Interviewer: The target is a JAB domain-containing protein: MWKQEAEKHFQGCKPAEGCGLLAEKDGKEFFWPCKNLASHLDVEITFAIDPLDYAACEDSGAEVLAVIHSHVEGGAEPSEADKKNCRIFMLDWYIYSIQDDNWHYMETELC

The starting binder is a nanobody: DVQLQASGGGSVQAGGSLRLSCVASQNISSFESMGWYRQVPGSQRERVALIIGSFTFYAGSVEGRFTISRDNAKNSIYLQMNNLKPEDSAVYYCRAAGDEAYWGQGTQVTVSS

Folding the sequences together gives this model.
């Protein structure tokens, strides 16, 4: 359910990498689309997602479970930047490879 | 090598308050995020509060009751815990992250009815 929503969002973000959050409210998981600040912006900013989008998701009453983002080219393996962002946000991480049409899951405690 | 020292835990009655402290062995302004986790035996570690730059984030169960803060001059972060409930009982761990991540040893918080 949320994976299909995420994939649709990521297709619309091409050629840029897309991102969002896996969120949960009232026992239902869903995809929360976000703005990816890491693309084409200040290299001193290493956030995978816009902190304002994160805050908006929490303000809606949902619990953030994970960060989700896409790789347009290449596989779903996390990059060193992905691993660093996982450490920074302290959330579980999902990566979708548009090229390979597959997913990778990374637990925050392993980052 | 960075060391984090957490303290301030203890036993308190429901409705009470505690303030946790976490002191780093080096300048905390070099870390991009710092935060608090908690763990009850037999459960996974739960994120409680996180500070990234000027942004703060809280687990829904503690929002409005807990406040994370940072004092760069003292190389410290704090967790002010108000209106404590028995379900807040856990070992609380501080964490700092940037190019690498570091954990404190933890401090026990026990809230009785």
């Amino acid at each position: 359910m949320w994976k299909q929503e995420a994939e649709k969002h990521f297709q619309g973000c091409k050629p840029a990498e897309g991102c969002g959050l896996l969120a949960e409210k009232d026992g239902k998981e869903f995809f929360w689309p976000c703005k990816n600040l890491a693309s084409h912006l200040d290299v001193e900013i290493t956030f995978a997602i816009d902190p304002l989008d994160y805050a908006a998701c929490e303000d809606s009453g949902a619990e953030v479970l994970a960060v989700i983002h896409s790789h347009v080219e290449g596989g779903a393996e996390p990059s060193e930047a992905d691993k660093k962002n996982c450490r920074i946000f302290m959330l579980d991480w999902y990566i979708y490879s548009i090229q390979d049409d597959n997913w990778h899951y990374m637990e925050t405690e392993l980052c | 090598d960075v060391q984090l020292q957490a303290s301030g835990g203890g036993s308190v009655q429901a409705g009470g308050s505690l303030r946790l402290s976490c002191v780093a062995s080096q300048n905390i302004s070099s870390f991009e995020s710092m935060g608090w986790y908690r763990q009850v035996p037999g459960s996974q570690r739960e994120r409680v509060a996180l500070i990234i730059g000027s942004f703060t984030f809280y687990a829904g169960s503690v929002e409005g009751r807990f406040t994370i803060s940072r004092d760069n001059a003292k190389n410290s972060i704090y967790l002010q815990m108000n209106n404590l409930k028995p379900e807040d009982s856990a070992v609380y761990y501080c964490r700092a992250a940037g190019d690498e991540a570091y954990w404190g040893q933890g401090t026990q918080v026990t809230v009785s009815s």

How does it sit?

Designer: Every structure and binding effect here is inferred by computation rather than observed. Numbering is sequential along each chain, not by antibody convention.

The nanobody lies across a mostly helical site. Its CDR2 residues L50, I52, F55 and F57 cover a hydrophobic patch including target P51, Y54, I88 and F89. In CDR1, E32 pairs with target K84, and S33 hydrogen-bonds to the backbone of target I88. CDR3 gathers around target R87, while framework R47 pairs with target E58.

Interviewer: Are E32D, F55K and F57K together predicted to make the binder stick better?

Designer: No, predicted binding stays roughly where it was. D32 keeps the salt bridge to target K84. Position 55 loses its packing on target P51 and L52, while K57 pairs with target E58 in a shifted pose. New polar contacts may offset the lost rings. The start remains the working design.

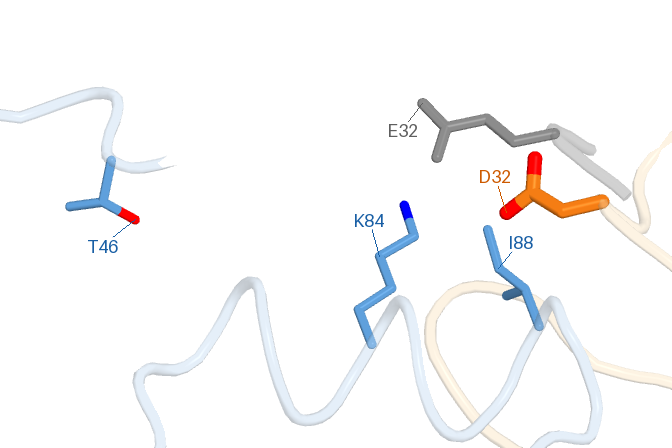
E32D near target T46, K84 and I88, with the old side chain gray, the new one orange and target residues blue. These views use one predicted model apiece and draw its polar contacts as dashes; some don't hold up in repeat predictions, and the text doesn't count them.

Interviewer: Is R95E a gain-of-affinity edit?

Designer: No, it reduces predicted affinity. R95 hydrogen-bonds to the backbone of target R87 and lies against target M90. Glutamate cannot donate that bond, which may explain why the variant has no reliable pose.

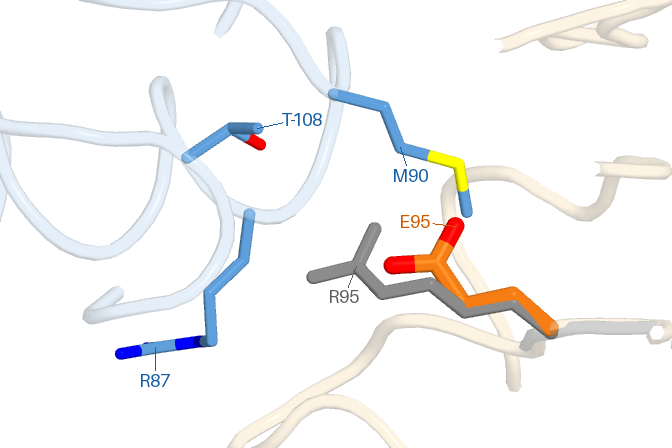
R95E near target R87, M90 and T108.

Interviewer: What is the expected affinity change for R95E with G98E and D99Q?

Designer: A decrease. All three original residues hydrogen-bond with target R87, and D99 also pairs with target K84, a salt bridge glutamine cannot make. The variant's placement is uncertain, so its contacts are unknown.

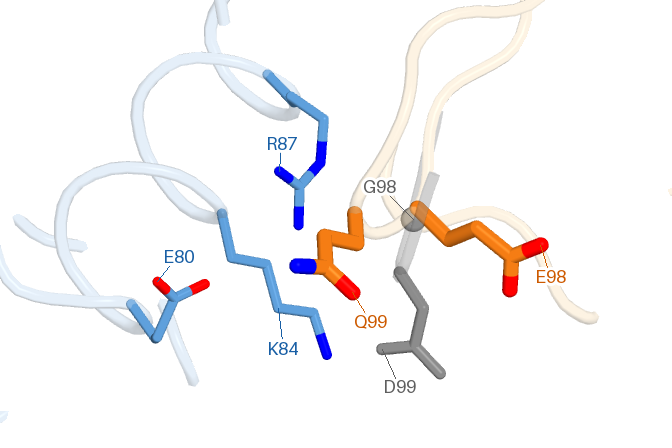
D99Q and G98E near target E80, K84 and R87.

Interviewer: S33R, L50V and F55L: better, worse or tie?

Designer: Worse, by prediction, with no dependable pose. Arginine may crowd target I88, while the smaller side chains at 50 and 55 may fall short of target F89 and P51. Their effects cannot be separated.

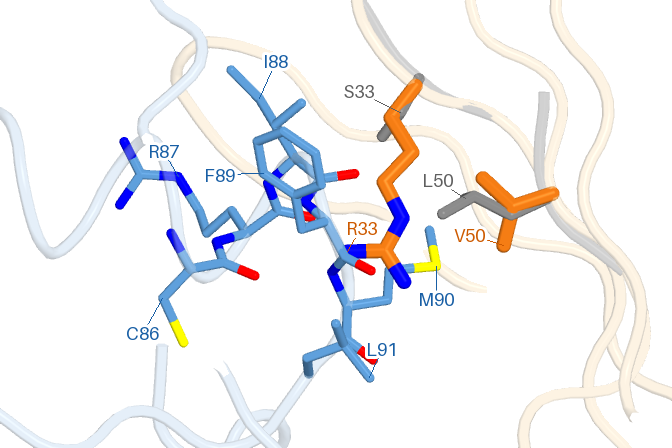
S33R and L50V near target I88, F89 and M90.

Interviewer: Do F55Y, R95D and A97S make it stick better?

Designer: No, modelled binding is about the same. The pose shifts: Y55 meets target L37, L41 and P51, D95 has no lasting contact, and S97 only grazes target K84. Binder Y37 and R47 gain hydrogen bonds to the target backbone, perhaps compensating for the missing arginine.

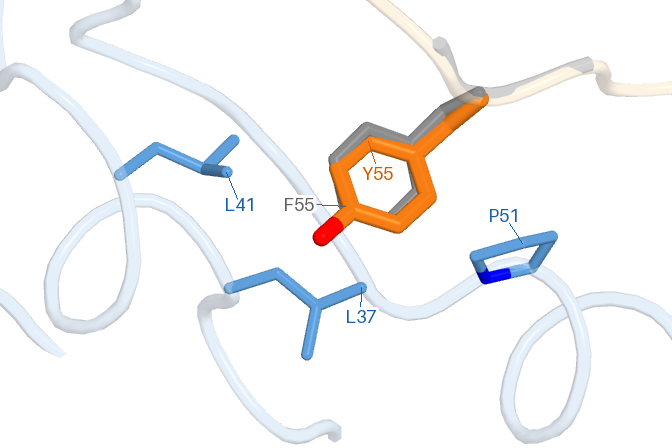
F55Y near target L37, L41 and P51.

Interviewer: Does R95Q gain affinity?

Designer: No, computed affinity falls, and the pose becomes uncertain. Glutamine is neutral, so charge reversal is unlikely to be the whole problem at 95. In the starting pose, arginine's reach toward target R87 and M90 seems to matter.

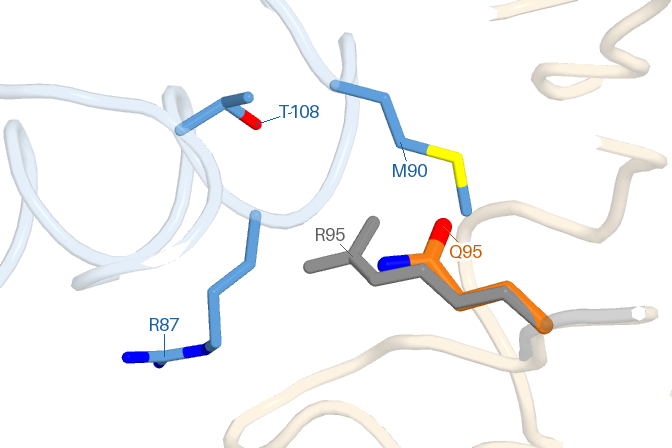
R95Q near target R87, M90 and T108.

Interviewer: What affinity change is expected from S33Y, G35R and I52D?

Designer: A decrease, with no clear placement. Binder I52 normally nestles against target F47, I88 and F89, where burying aspartate would probably be costly. The other edits add bulk, at 33 beside target I88 and at 35 where there was no stable contact.

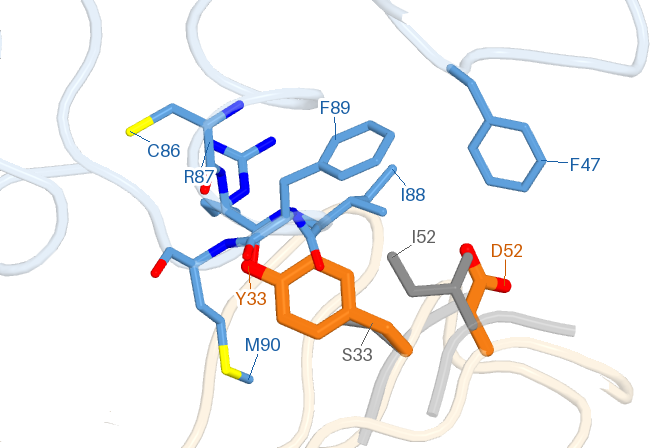
I52D and S33Y near target F47, I88 and F89.

Interviewer: How would you tag F55Y, F57Q and G98E: better, worse or tie?

Designer: Predicted worse. Glutamine removes the ring lying on target P51 and Y54, and glutamate may constrain the loop beside target R87. Without a trustworthy pose, neither explanation is secure.

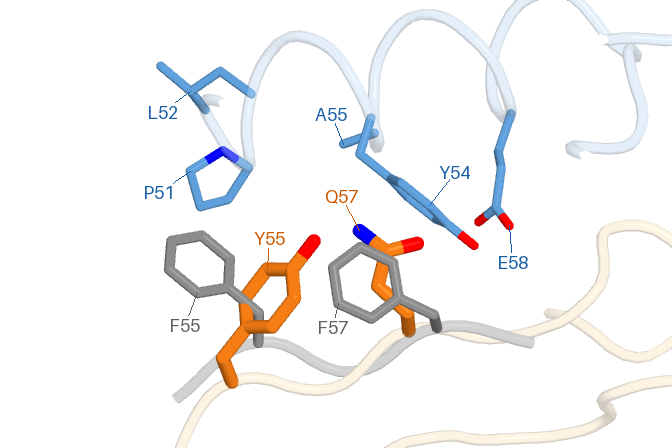
F57Q and F55Y near target P51, L52 and Y54.

Interviewer: Does the variant with E32G, S33K and F57I stick better?

Designer: No, predicted binding worsens, and no convincing pose emerges. It removes the acid that pairs with target K84, adds a positive charge nearby, and gives up aromatic packing on target P51 and Y54. Any of these could contribute.

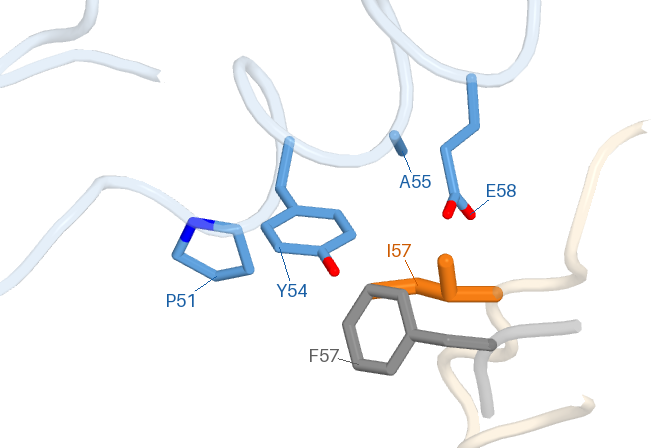
F57I near target P51, Y54 and E58.

Interviewer: Is F57Y a gain-of-affinity edit?

Designer: Yes, predicted affinity improves greatly. Tyrosine keeps the ring against target P51 and Y54, extends the packing to target I49 and F89, and hydrogen-bonds to the I49 backbone. Its hydroxyl seems to supply a polar anchor without sacrificing hydrophobic contact. This becomes the working design.

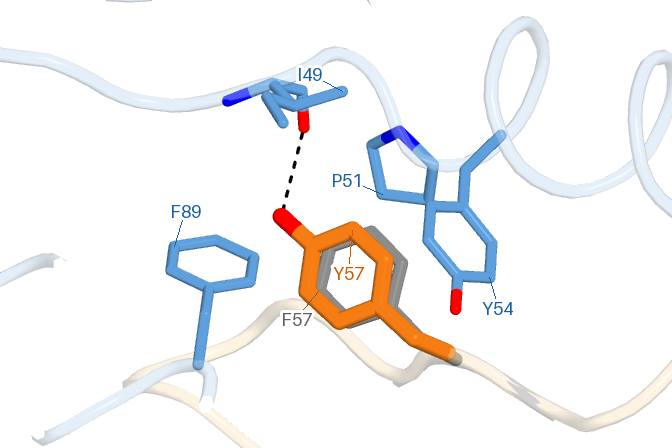
F57Y near target I49, P51, Y54 and F89.

Interviewer: From there, what affinity change is expected for E32D, S54D and Y57K?

Designer: None to speak of. K57 trades tyrosine's contacts for a salt bridge with target E58, D32 still pairs with target K84, and D54 stays off the target. The pose shifts, and new framework contacts may compensate. The working design keeps Y57.

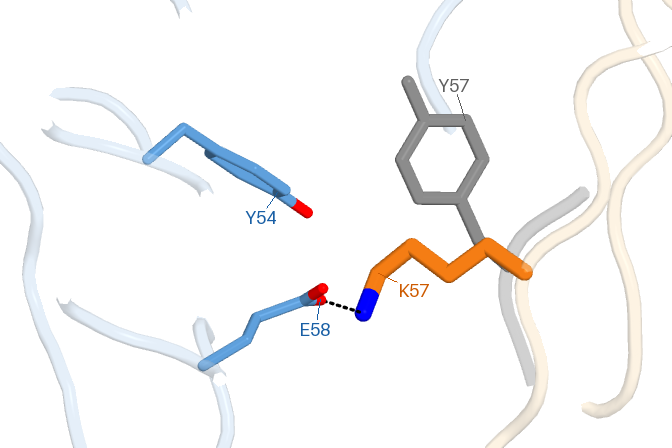
Y57K near target Y54 and E58.

Interviewer: F55R, Y57K and Y58M: better, worse or tie?

Designer: Far worse in the prediction, with no settled pose. Both rings that meet target P51 become positively charged chains, probably a poor match for that hydrophobic patch. Binder Y58 only brushed the target, though replacing it could matter too.

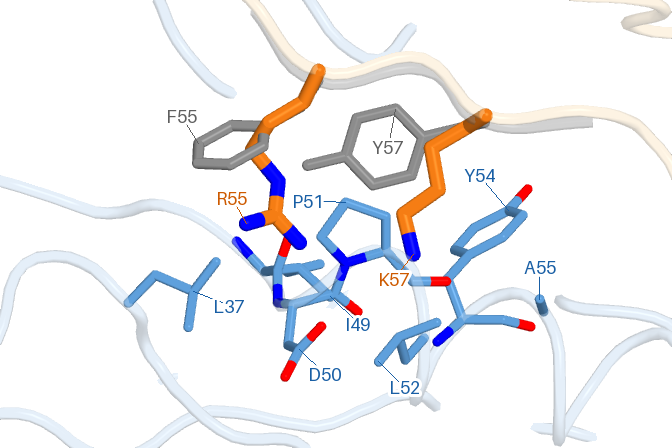
Y57K and F55R near target L37, I49, P51 and Y54.

Interviewer: Does G98D make it stick better?

Designer: No, modelled binding gets worse. Its backbone hydrogen bond to target R87 survives, so the contacts don't explain the loss.

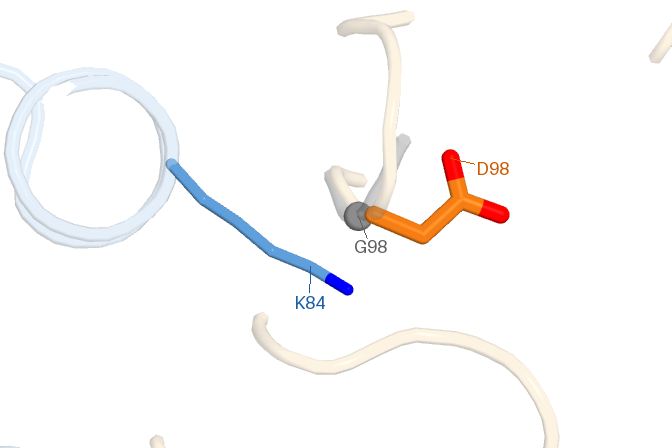
G98D near target K84.

Interviewer: Do L50V, R95Y and A97Q gain affinity?

Designer: No, predicted affinity drops sharply, and the placement is unresolved. Tyrosine may be unable to copy arginine's bond to the backbone of target R87. Valine also shortens the reach toward target F89, and glutamine adds bulk near target I88.

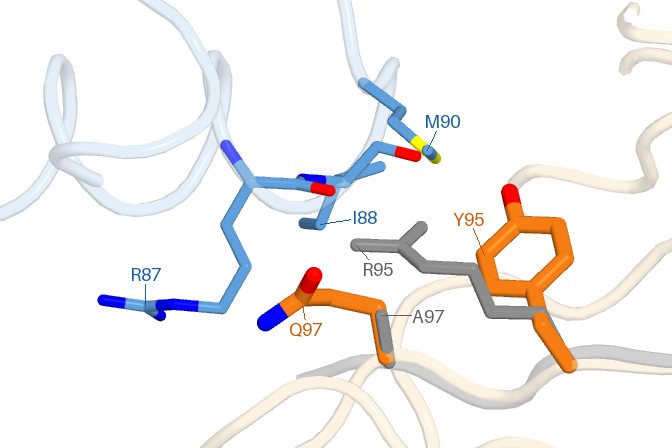
R95Y and A97Q near target R87, I88 and M90.

Interviewer: What is the expected affinity change for E32D, S33A and A101D?

Designer: An increase. D32 keeps the salt bridge to target K84, A33 rests on target I88 without serine's hydrogen bond, and position 101 eases away from target R87. Binder R95 gains a bond to the backbone of target I88, which may help, but no single edit can take credit. All three join the working design.

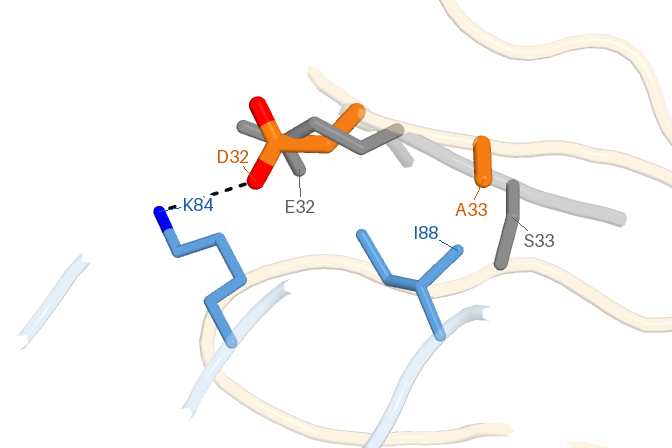
E32D and S33A near target K84 and I88.

Interviewer: Better, worse or tie for A33S, I52W and Y57K?

Designer: Predicted far worse, with no reliable pose. Lysine removes the tyrosine anchored at target I49, and tryptophan may be too large for isoleucine's place against target I88 and F89. That bulk might also block the shift seen earlier with K57.

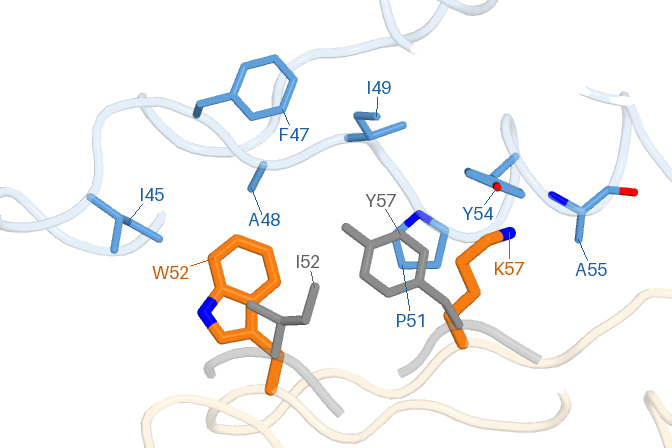
Y57K and I52W near target F47, I49, P51 and Y54.

Interviewer: Do I52V, S54D and T56D make it stick better?

Designer: Yes, computed binding improves. V52 still meets target I88 and F89, D54 has no lasting contact, and D56 only skims target P51. Binder E63 gains packing on target A55, but G98 and D99 lose interactions with target R87 and K84 respectively. The contacts don't clearly explain the gain. All three edits carry forward.

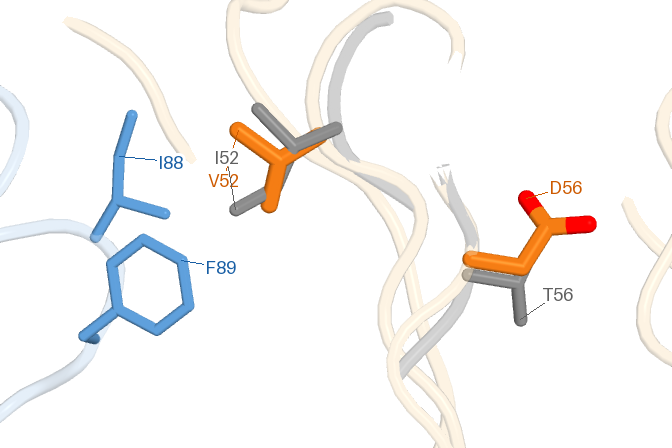
I52V and T56D with target I88 and F89.

Interviewer: Is G98I a gain-of-affinity edit?

Designer: No, predicted affinity is essentially unchanged. Like glycine, isoleucine hardly reaches target R87, so its extra surface apparently finds nothing to cover. G98 stays.

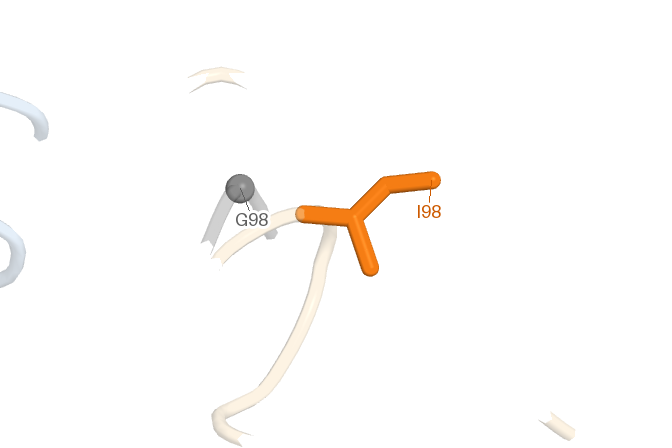
G98I, with no target residue close enough to draw.

Interviewer: Which design comes out best overall?

Designer: The one carrying E32D, S33A, I52V, S54D, T56D, F57Y and A101D. It has a confidently modelled interface and is predicted to bind far better than the start: DVQLQASGGGSVQAGGSLRLSCVASQNISSFDAMGWYRQVPGSQRERVALIVGDFDYYAGSVEGRFTISRDNAKNSIYLQMNNLKPEDSAVYYCRAAGDEDYWGQGTQVTVSS

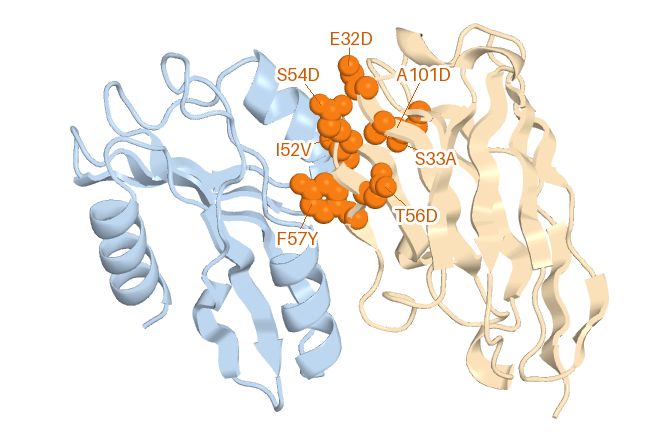
The final complex, with the target pale blue, the binder pale orange and side chains that differ from the start as orange spheres.

Interviewer: What does this target want from a binder?

Designer: The predictions favor hydrophobic packing secured by hydrogen bonds to the target backbone. Tyrosine at binder 57 is the clearest case, covering target P51, Y54 and F89 while bonding to I49. Arginine at 95 likewise lies on target M90 and bonds to the R87 and I88 backbone.

Around those, the favored design has an aromatic ring at 55, a compact hydrophobic residue at 52, a small one at 33, an acid at 32 facing target K84, and framework R47 facing target E58. These preferences are less certain, since none is tested alone.

The predictions argue against acids at 98 and, from combined edits, against bulk at 33 and bulk or charge at 52. They also discourage replacing Y57 or R95: such variants tie at best, and only alongside other edits in a shifted pose.